The target was a DUF5133 domain-containing protein, possibly a single domain of it. Its binding site combined the N-terminal loop, helical surfaces bearing both hydrophobic and charged side chains, and a short loop beyond them.

Target sequence: MLMAHPAVLEELLRRYEELRTRHGEAAARQLEDVSYTLCVSTGTRDIAAALTVARDQLRRSAPRRDDVVSA

The starting design, a 75-residue helical minibinder: SPPTGEELAERILRAILQLFEEFRKNLAANGGRPDYRPLIQALRRALSDNALTASDAEVAEIVRRGVEVYRAFNQ

Predicted structure:
Amino acid sequence: MLMAHPAVLEELLRRYEELRTRHGEAAARQLEDVSYTLCVSTGTRDIAAALTVARDQLRRSAPRRDDVVSA
Amino acid sequence: SPPTGEELAERILRAILQLFEEFRKNLAANGGRPDYRPLIQALRRALSDNALTASDAEVAEIVRRGVEVYRAFNQ
Repeated sequence: MLMAHPAVLEELLRRYEELRTRHGEAAARQLEDVSYTLCVSTGTRDIAAALTVARDQLRRSAPRRDDVVSA
Repeated sequence: SPPTGEELAERILRAILQLFEEFRKNLAANGGRPDYRPLIQALRRALSDNALTASDAEVAEIVRRGVEVYRAFNQ
């Protein structure tokens, strides 16, 4: 699934965090574009919700580190 | 050989950002009322330009979400 791919969400989050610390009109525009993309990718309508959903989805998609138990 | 996870994410990001620029232009031109046919065509073009594919159902969902997010951001 194009929108639900974990690698896409991870890259979008990485870009969001990087862009939010930058200054300038170009960075602000890029941050807006990434924010729109995160909302569409997560099925949310604002960036705070998008960040929460994306982070939750990545946790569910990855092997649990706290649950790494040799059987 | 299949693209790396980072390469795939870059392609998808470019395609989606290209699409959302077209969403904004289309919705602004139509007074906020979507014309879905040009938006679907724009998404398929953006996917093709970035060597991506998506099912018809996936395309429809992306377009629907894009319109909803645009409306939310402009309210």

Helices 1 and 3 of the binder made most of the contact, spanning target residues from L2 and M3 to D33, Y36 and V40. Each step applied one or two mutations to the running best, which at first was the starting design. All structures and effects on binding described here were predicted by a model, and none was measured in a laboratory.

## Step 1: E58L

Binder E58, on helix 3, hydrogen-bonded to the backbone of target L2. With leucine there, the design came out behind in the prediction. The new side chain only grazed target M1 and L2, and binder F20 lost contact with target V40. Leucine's side chain cannot hydrogen-bond, which probably contributed.

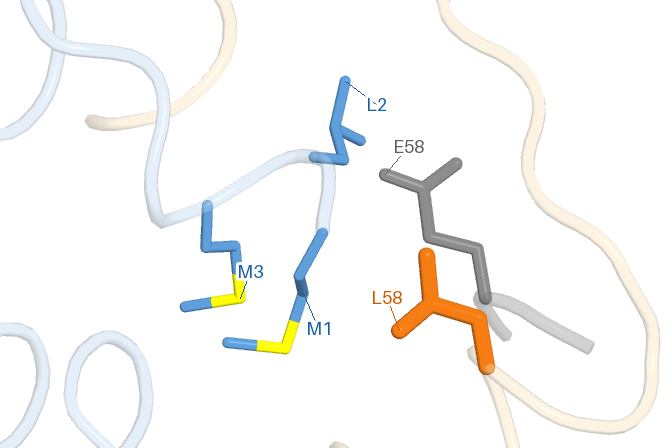
E58L beside target M1, L2 and M3, with the old side chain in gray, the new one in orange and target residues in blue. These views use one predicted model apiece and draw its polar contacts as dashes; a bond that most other predictions lack is treated as absent in the text.

## Step 2: L47V and R65L

Binder L47, on helix 2, rested against target L2, while R65, on helix 3, lay against target V40 and G43 and hydrogen-bonded to the V40 backbone. The double mutant was far less likely to bind, by the model, and could not be placed reliably on the target. Lost packing or a lost hydrogen bond could have been responsible.

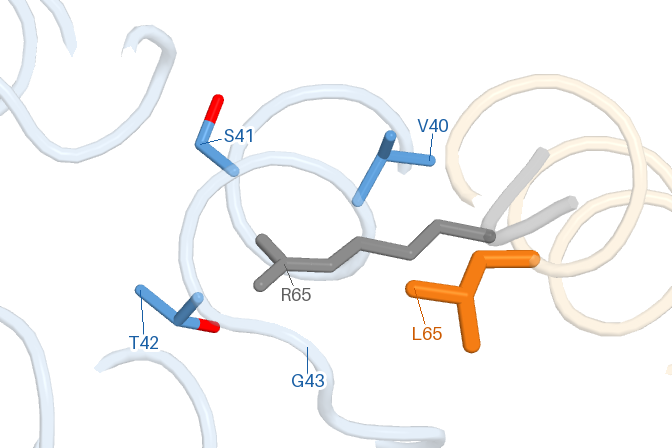
R65L with target V40, S41, T42 and G43.

## Step 3: E58V and F73T

Both mutations fell on helix 3, where binder E58 bonded to the target L2 backbone and F73 covered target S35, Y36 and C39. The pair came out far behind in the prediction. No dependable complex emerged, and the cost could not be divided between the two changes.

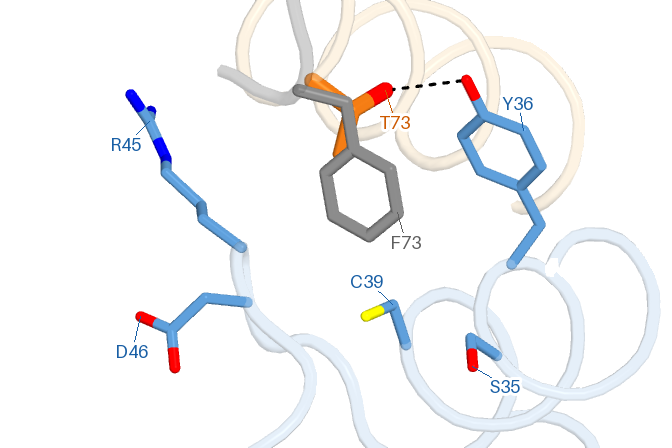
F73T near target S35, Y36 and C39.

## Step 4: V69W

Binder V69, on helix 3, nestled among target Y36, C39 and V40. Tryptophan made the design far less likely to bind, by the model. Its position on the target became uncertain, plausibly because the double ring was too large for a space that fitted valine.

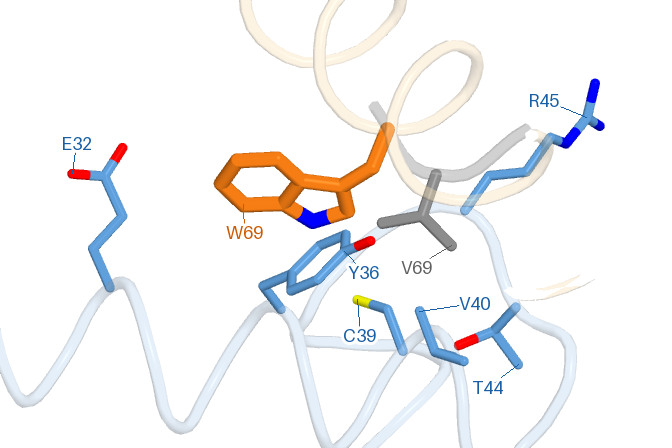
V69W among target Y36, C39, V40 and their neighbors.

## Step 5: I12R and R24Q

On helix 1, binder I12 touched target L2 and V8. Binder R24 formed a salt bridge with target D33, leaned on Y36 and sat near the like charge of R29. Mutating both put the design far behind in the prediction, with no trustworthy arrangement of the complex. A charge among hydrophobic groups or the missing salt bridge might explain this. The starting design remained the running best.

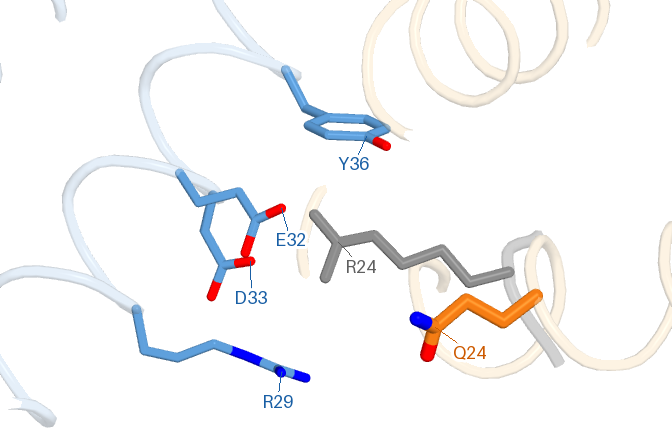
R24Q, with the variant overlaid on the earlier design's pose, near target R29, E32, D33 and Y36.

## Step 6: E6A and F20H

Also on helix 1, binder E6 had no stable target contact, whereas F20 pressed against target Y36, T37 and V40. This variant came out ahead in the prediction and became the running best.

Binder A6 now touched target E11, and H20 kept only target Y36. Binder L8 gained target V8, binder L13 gained target V34 and T37, and binder R24 no longer sat close to target R29. Removing an acid near E11 or changing the ring at position 20 may have let the helix settle differently, but neither mutation was tested alone.

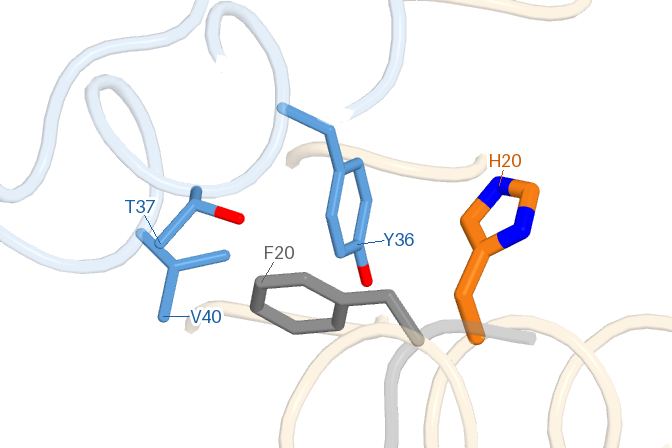
F20H with target Y36, T37 and V40.

## Step 7: I62F

Binder I62, on helix 3, lay against target M3. The phenylalanine variant was less likely to bind, by the model. Its ring reached target M3 and V40, and binder Y70 met target Y36, but binder I12 lost target L2. The extra bulk may have bought local contact at the expense of the fit nearby.

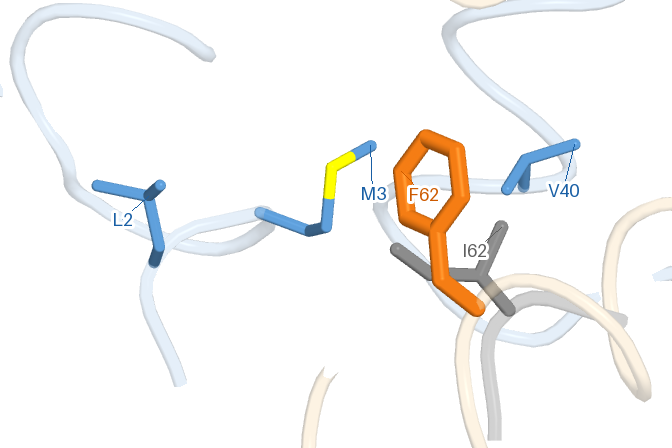
I62F beside target L2, M3 and V40.

## Step 8: E61W

Binder E61, on helix 3, made no lasting contact with the target. Tryptophan here came out far behind in the prediction. It touched target M1, while binder R65, one helical turn away, lost its hydrogen bonds to the backbone of target V40 and S41. Those bonds seemed to be worth more than the added packing.

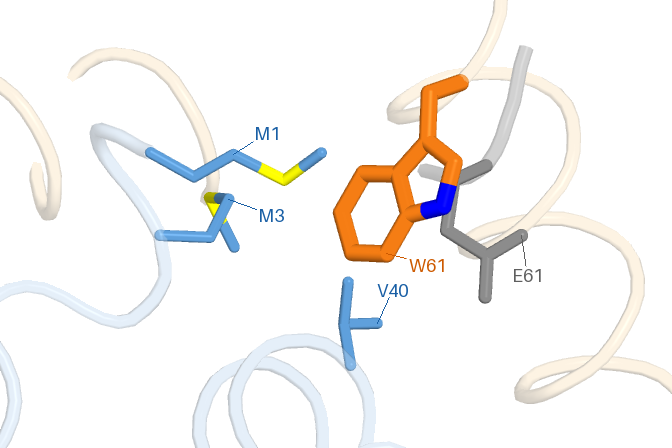
E61W with target M1, M3 and V40.

## Step 9: F73I

In the running best, binder F73 spread across target E32, S35, Y36 and C39. By the model, isoleucine left the design far less likely to bind. It merely brushed target Y36, suggesting that hydrophobicity alone could not replace the reach and flat face of the ring.

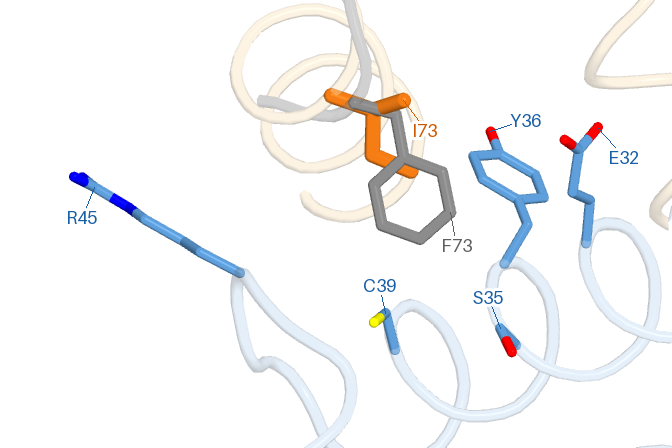
F73I near target E32, S35, Y36 and C39.

## Step 10: H20K

Binder H20 touched only target Y36. Lysine came out ahead in the prediction and was carried forward. It kept that contact and added salt bridges to target E32 and D33, while binder I16 gained target V40. Lysine probably suited the spot because its hydrocarbon stem could lie on the tyrosine while its positive tip reached the acids.

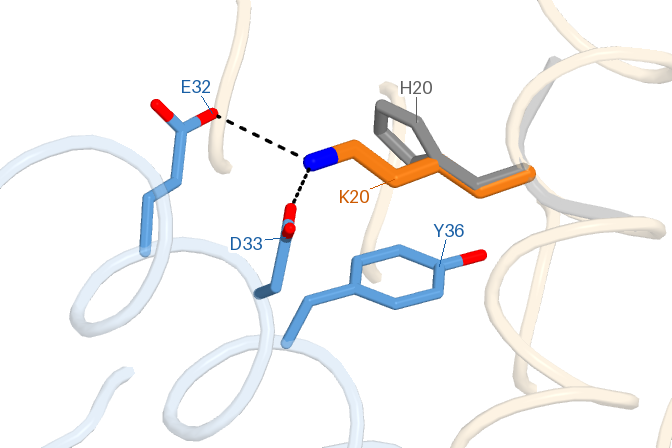
H20K with target E32, D33 and Y36.

## Step 11: I12L and E58Y

Binder I12 contacted target L2 and V8, and binder E58 touched target M1 while bonding to the L2 backbone. Together the mutations made binding less likely, by the model. Binder L12 only skimmed target V8 and S41, and Y58 rested on target L2 without the hydrogen bond. Other contacts shifted both ways. Looser packing and the missing bond were both plausible causes.

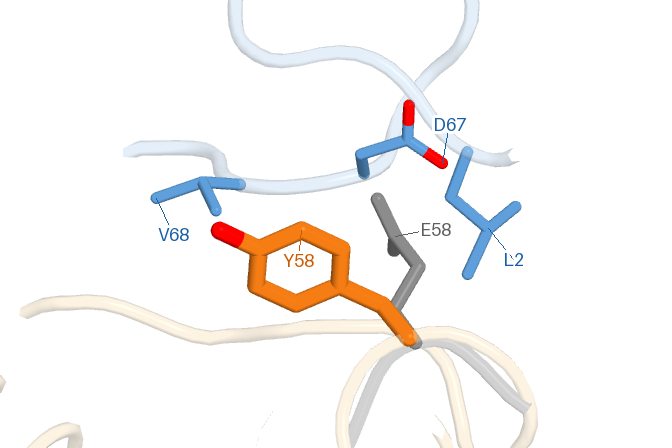
E58Y, with the old binder overlaid on the new pose, near target L2, D67 and V68.

## Step 12: K20N

Binder K20 paired with target E32 and D33 and lay along Y36. With asparagine, the design fell far behind in the prediction. The Y36 contact survived, but the salt bridges vanished and binder I16 lost target T37. A short, neutral amide apparently could not stand in for lysine's length and charge.

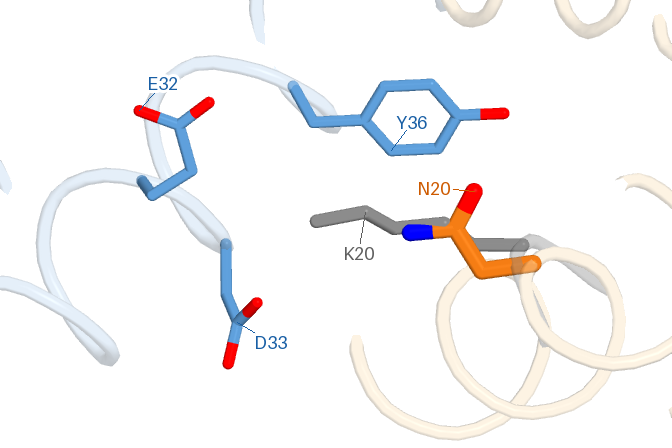
K20N beside target E32, D33 and Y36.

## Step 13: F23V

Binder F23, on helix 1, leaned on target Y36. The valine variant was more likely to bind, by the model, and became the running best. V23 had no persistent target contact, and binder I12 gained target M3. The contacts did not clearly explain the gain, though removing a ring may have eased crowding around Y36.

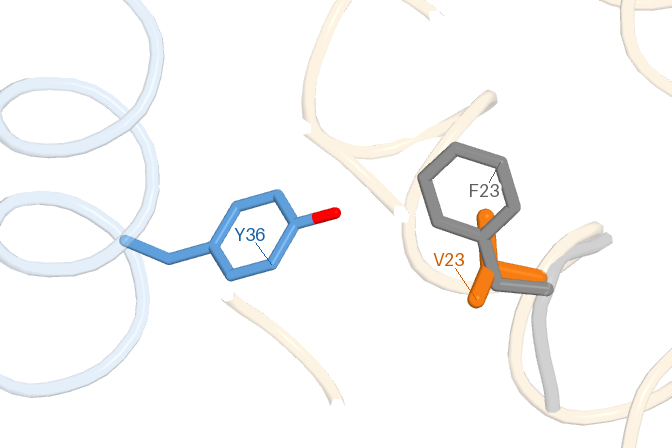
F23V with target Y36.

## Step 14: L13G and G66E

Binder L13, on helix 1, sat against target V34 and T37, and the backbone of binder G66, on helix 3, hydrogen-bonded to target Y36. The prediction put this pair far behind. G13 hardly reached target T37, while E66 touched and hydrogen-bonded to target Y36. Binder K20 lost its salt bridges, and F73 lost target E32. Glycine may have left a gap or weakened its helix, or glutamate may have crowded the interface.

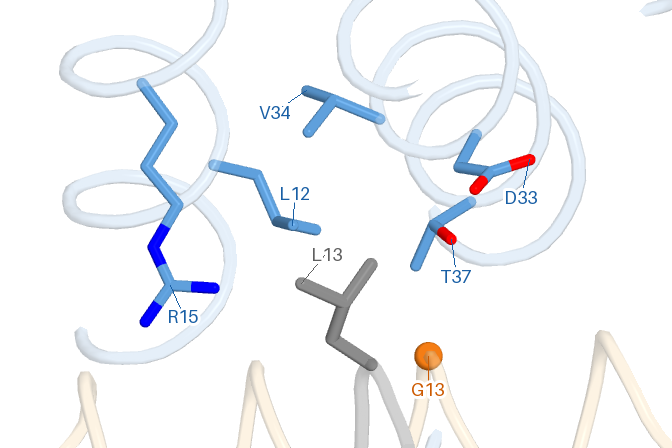
L13G near target V34, T37 and their neighbors.

## Step 15: T53L

Binder T53, in a loop, only grazed target L2. Leucine came out about level in the prediction and was not kept. It made the same marginal contact, suggesting that this position lay too far out to matter much.

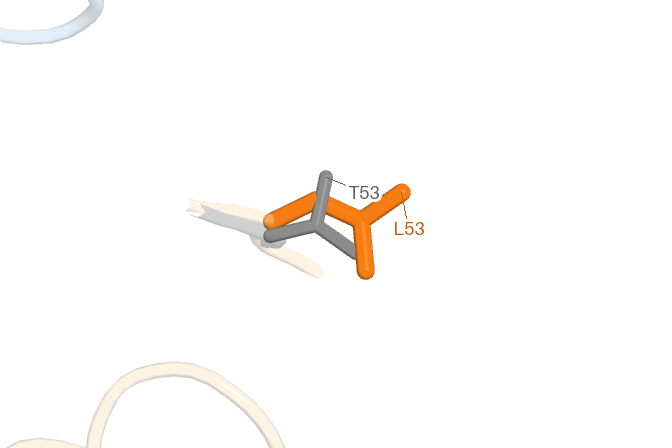
T53L, with no target residue near enough to be drawn.

## Step 16: K20L and R65D

Binder K20 bridged to target E32 and D33 and touched Y36. Binder R65 bonded to the backbone of target V40 and S41 and lay against V40 and G43. The double mutant was less likely to bind, by the model.

L20 kept only target Y36. D65 formed a salt bridge with target R45, but binder E68 and A72 lost their contacts with that arginine. The new pairing apparently did not repay the losses.

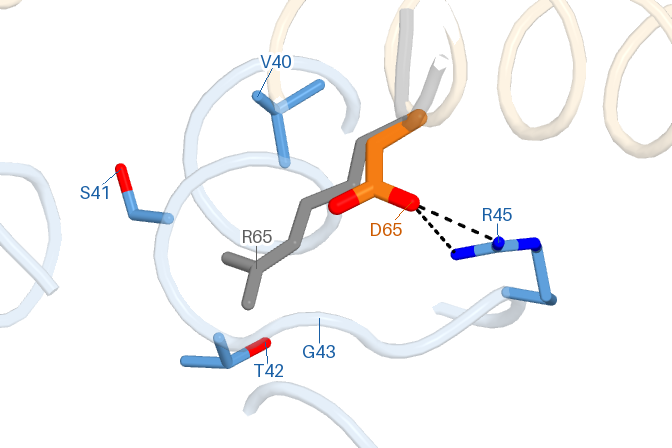
R65D with target V40, S41, G43 and R45.

## Step 17: Y70W

Binder Y70, on helix 3, brushed target Y36. With tryptophan the design was about as likely to bind, by the model, so the running best stood. W70 made fuller contact with target Y36, while binder E68 lost its salt bridge to target R45, perhaps an even trade.

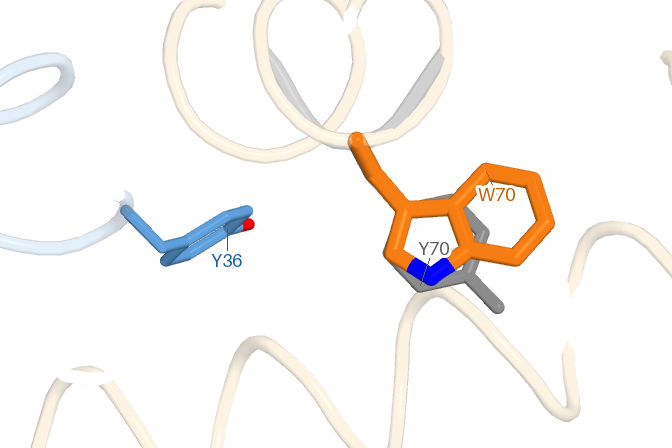
Y70W beside target Y36.

## Step 18: V69T

Binder V69 still sat among target Y36, C39 and V40. Threonine came out roughly even in the prediction and was not carried forward. It kept those contacts and hydrogen-bonded to the backbone of target T44, although binder E68 again lost target R45. Unlike tryptophan, threonine resembles valine in size and branching, which probably let it fit.

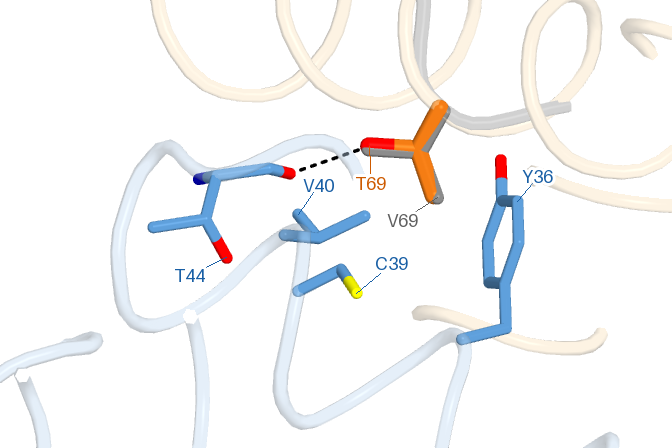
V69T with target Y36, C39, V40 and T44.

## The overall best and what the target favored

The best design was the one from step 13. It carried E6A, F20K and F23V relative to the starting design, and came out far ahead of it in the prediction, with a confidently modelled interface.

Final sequence: SPPTGAELAERILRAILQLKEEVRKNLAANGGRPDYRPLIQALRRALSDNALTASDAEVAEIVRRGVEVYRAFNQ

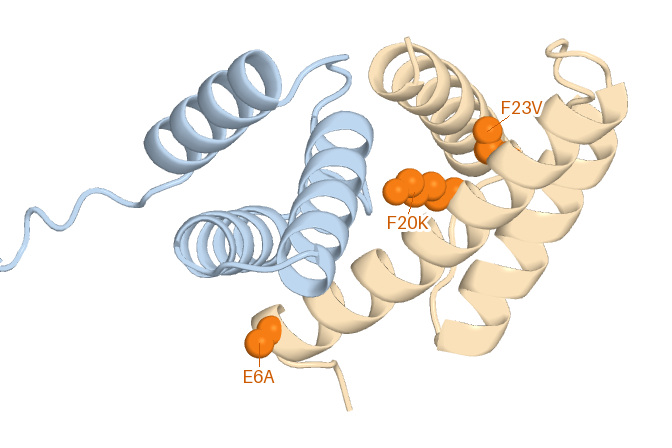
The whole final complex, with the target in pale blue, the binder in pale orange and the side chains that differ from the start as orange spheres.

The predictions favored a hydrophobic face built from two binder helices. On helix 1, L8, A9, I12, L13 and I16 together covered target L2, M3, V8 and the surface around T37. On helix 3, I62 met target M3, while V69 and F73 lay against target Y36 and C39. Shape appeared to matter: single mutations favored isoleucine over phenylalanine at 62, a small branched side chain at 69, and phenylalanine over isoleucine at 73.

Around that face, the model preferred specific polar partners on the binder: a long, positive lysine at 20 for target E32 and D33, and glutamate at 58 for the target L2 backbone. Arginine at 65, bonded to the backbone of target V40 and S41, also looked valuable, though it was never mutated alone. The same caution applied to alanine at 6, isoleucine at 12, leucine at 13 and glycine at 66.

The predictions argued against bulky rings at binder positions 23, 61, 62 and 69, and against giving up the salt bridges at 20 or the hydrogen bonds to the target's loops. An added contact seldom helped in the model when it displaced others nearby.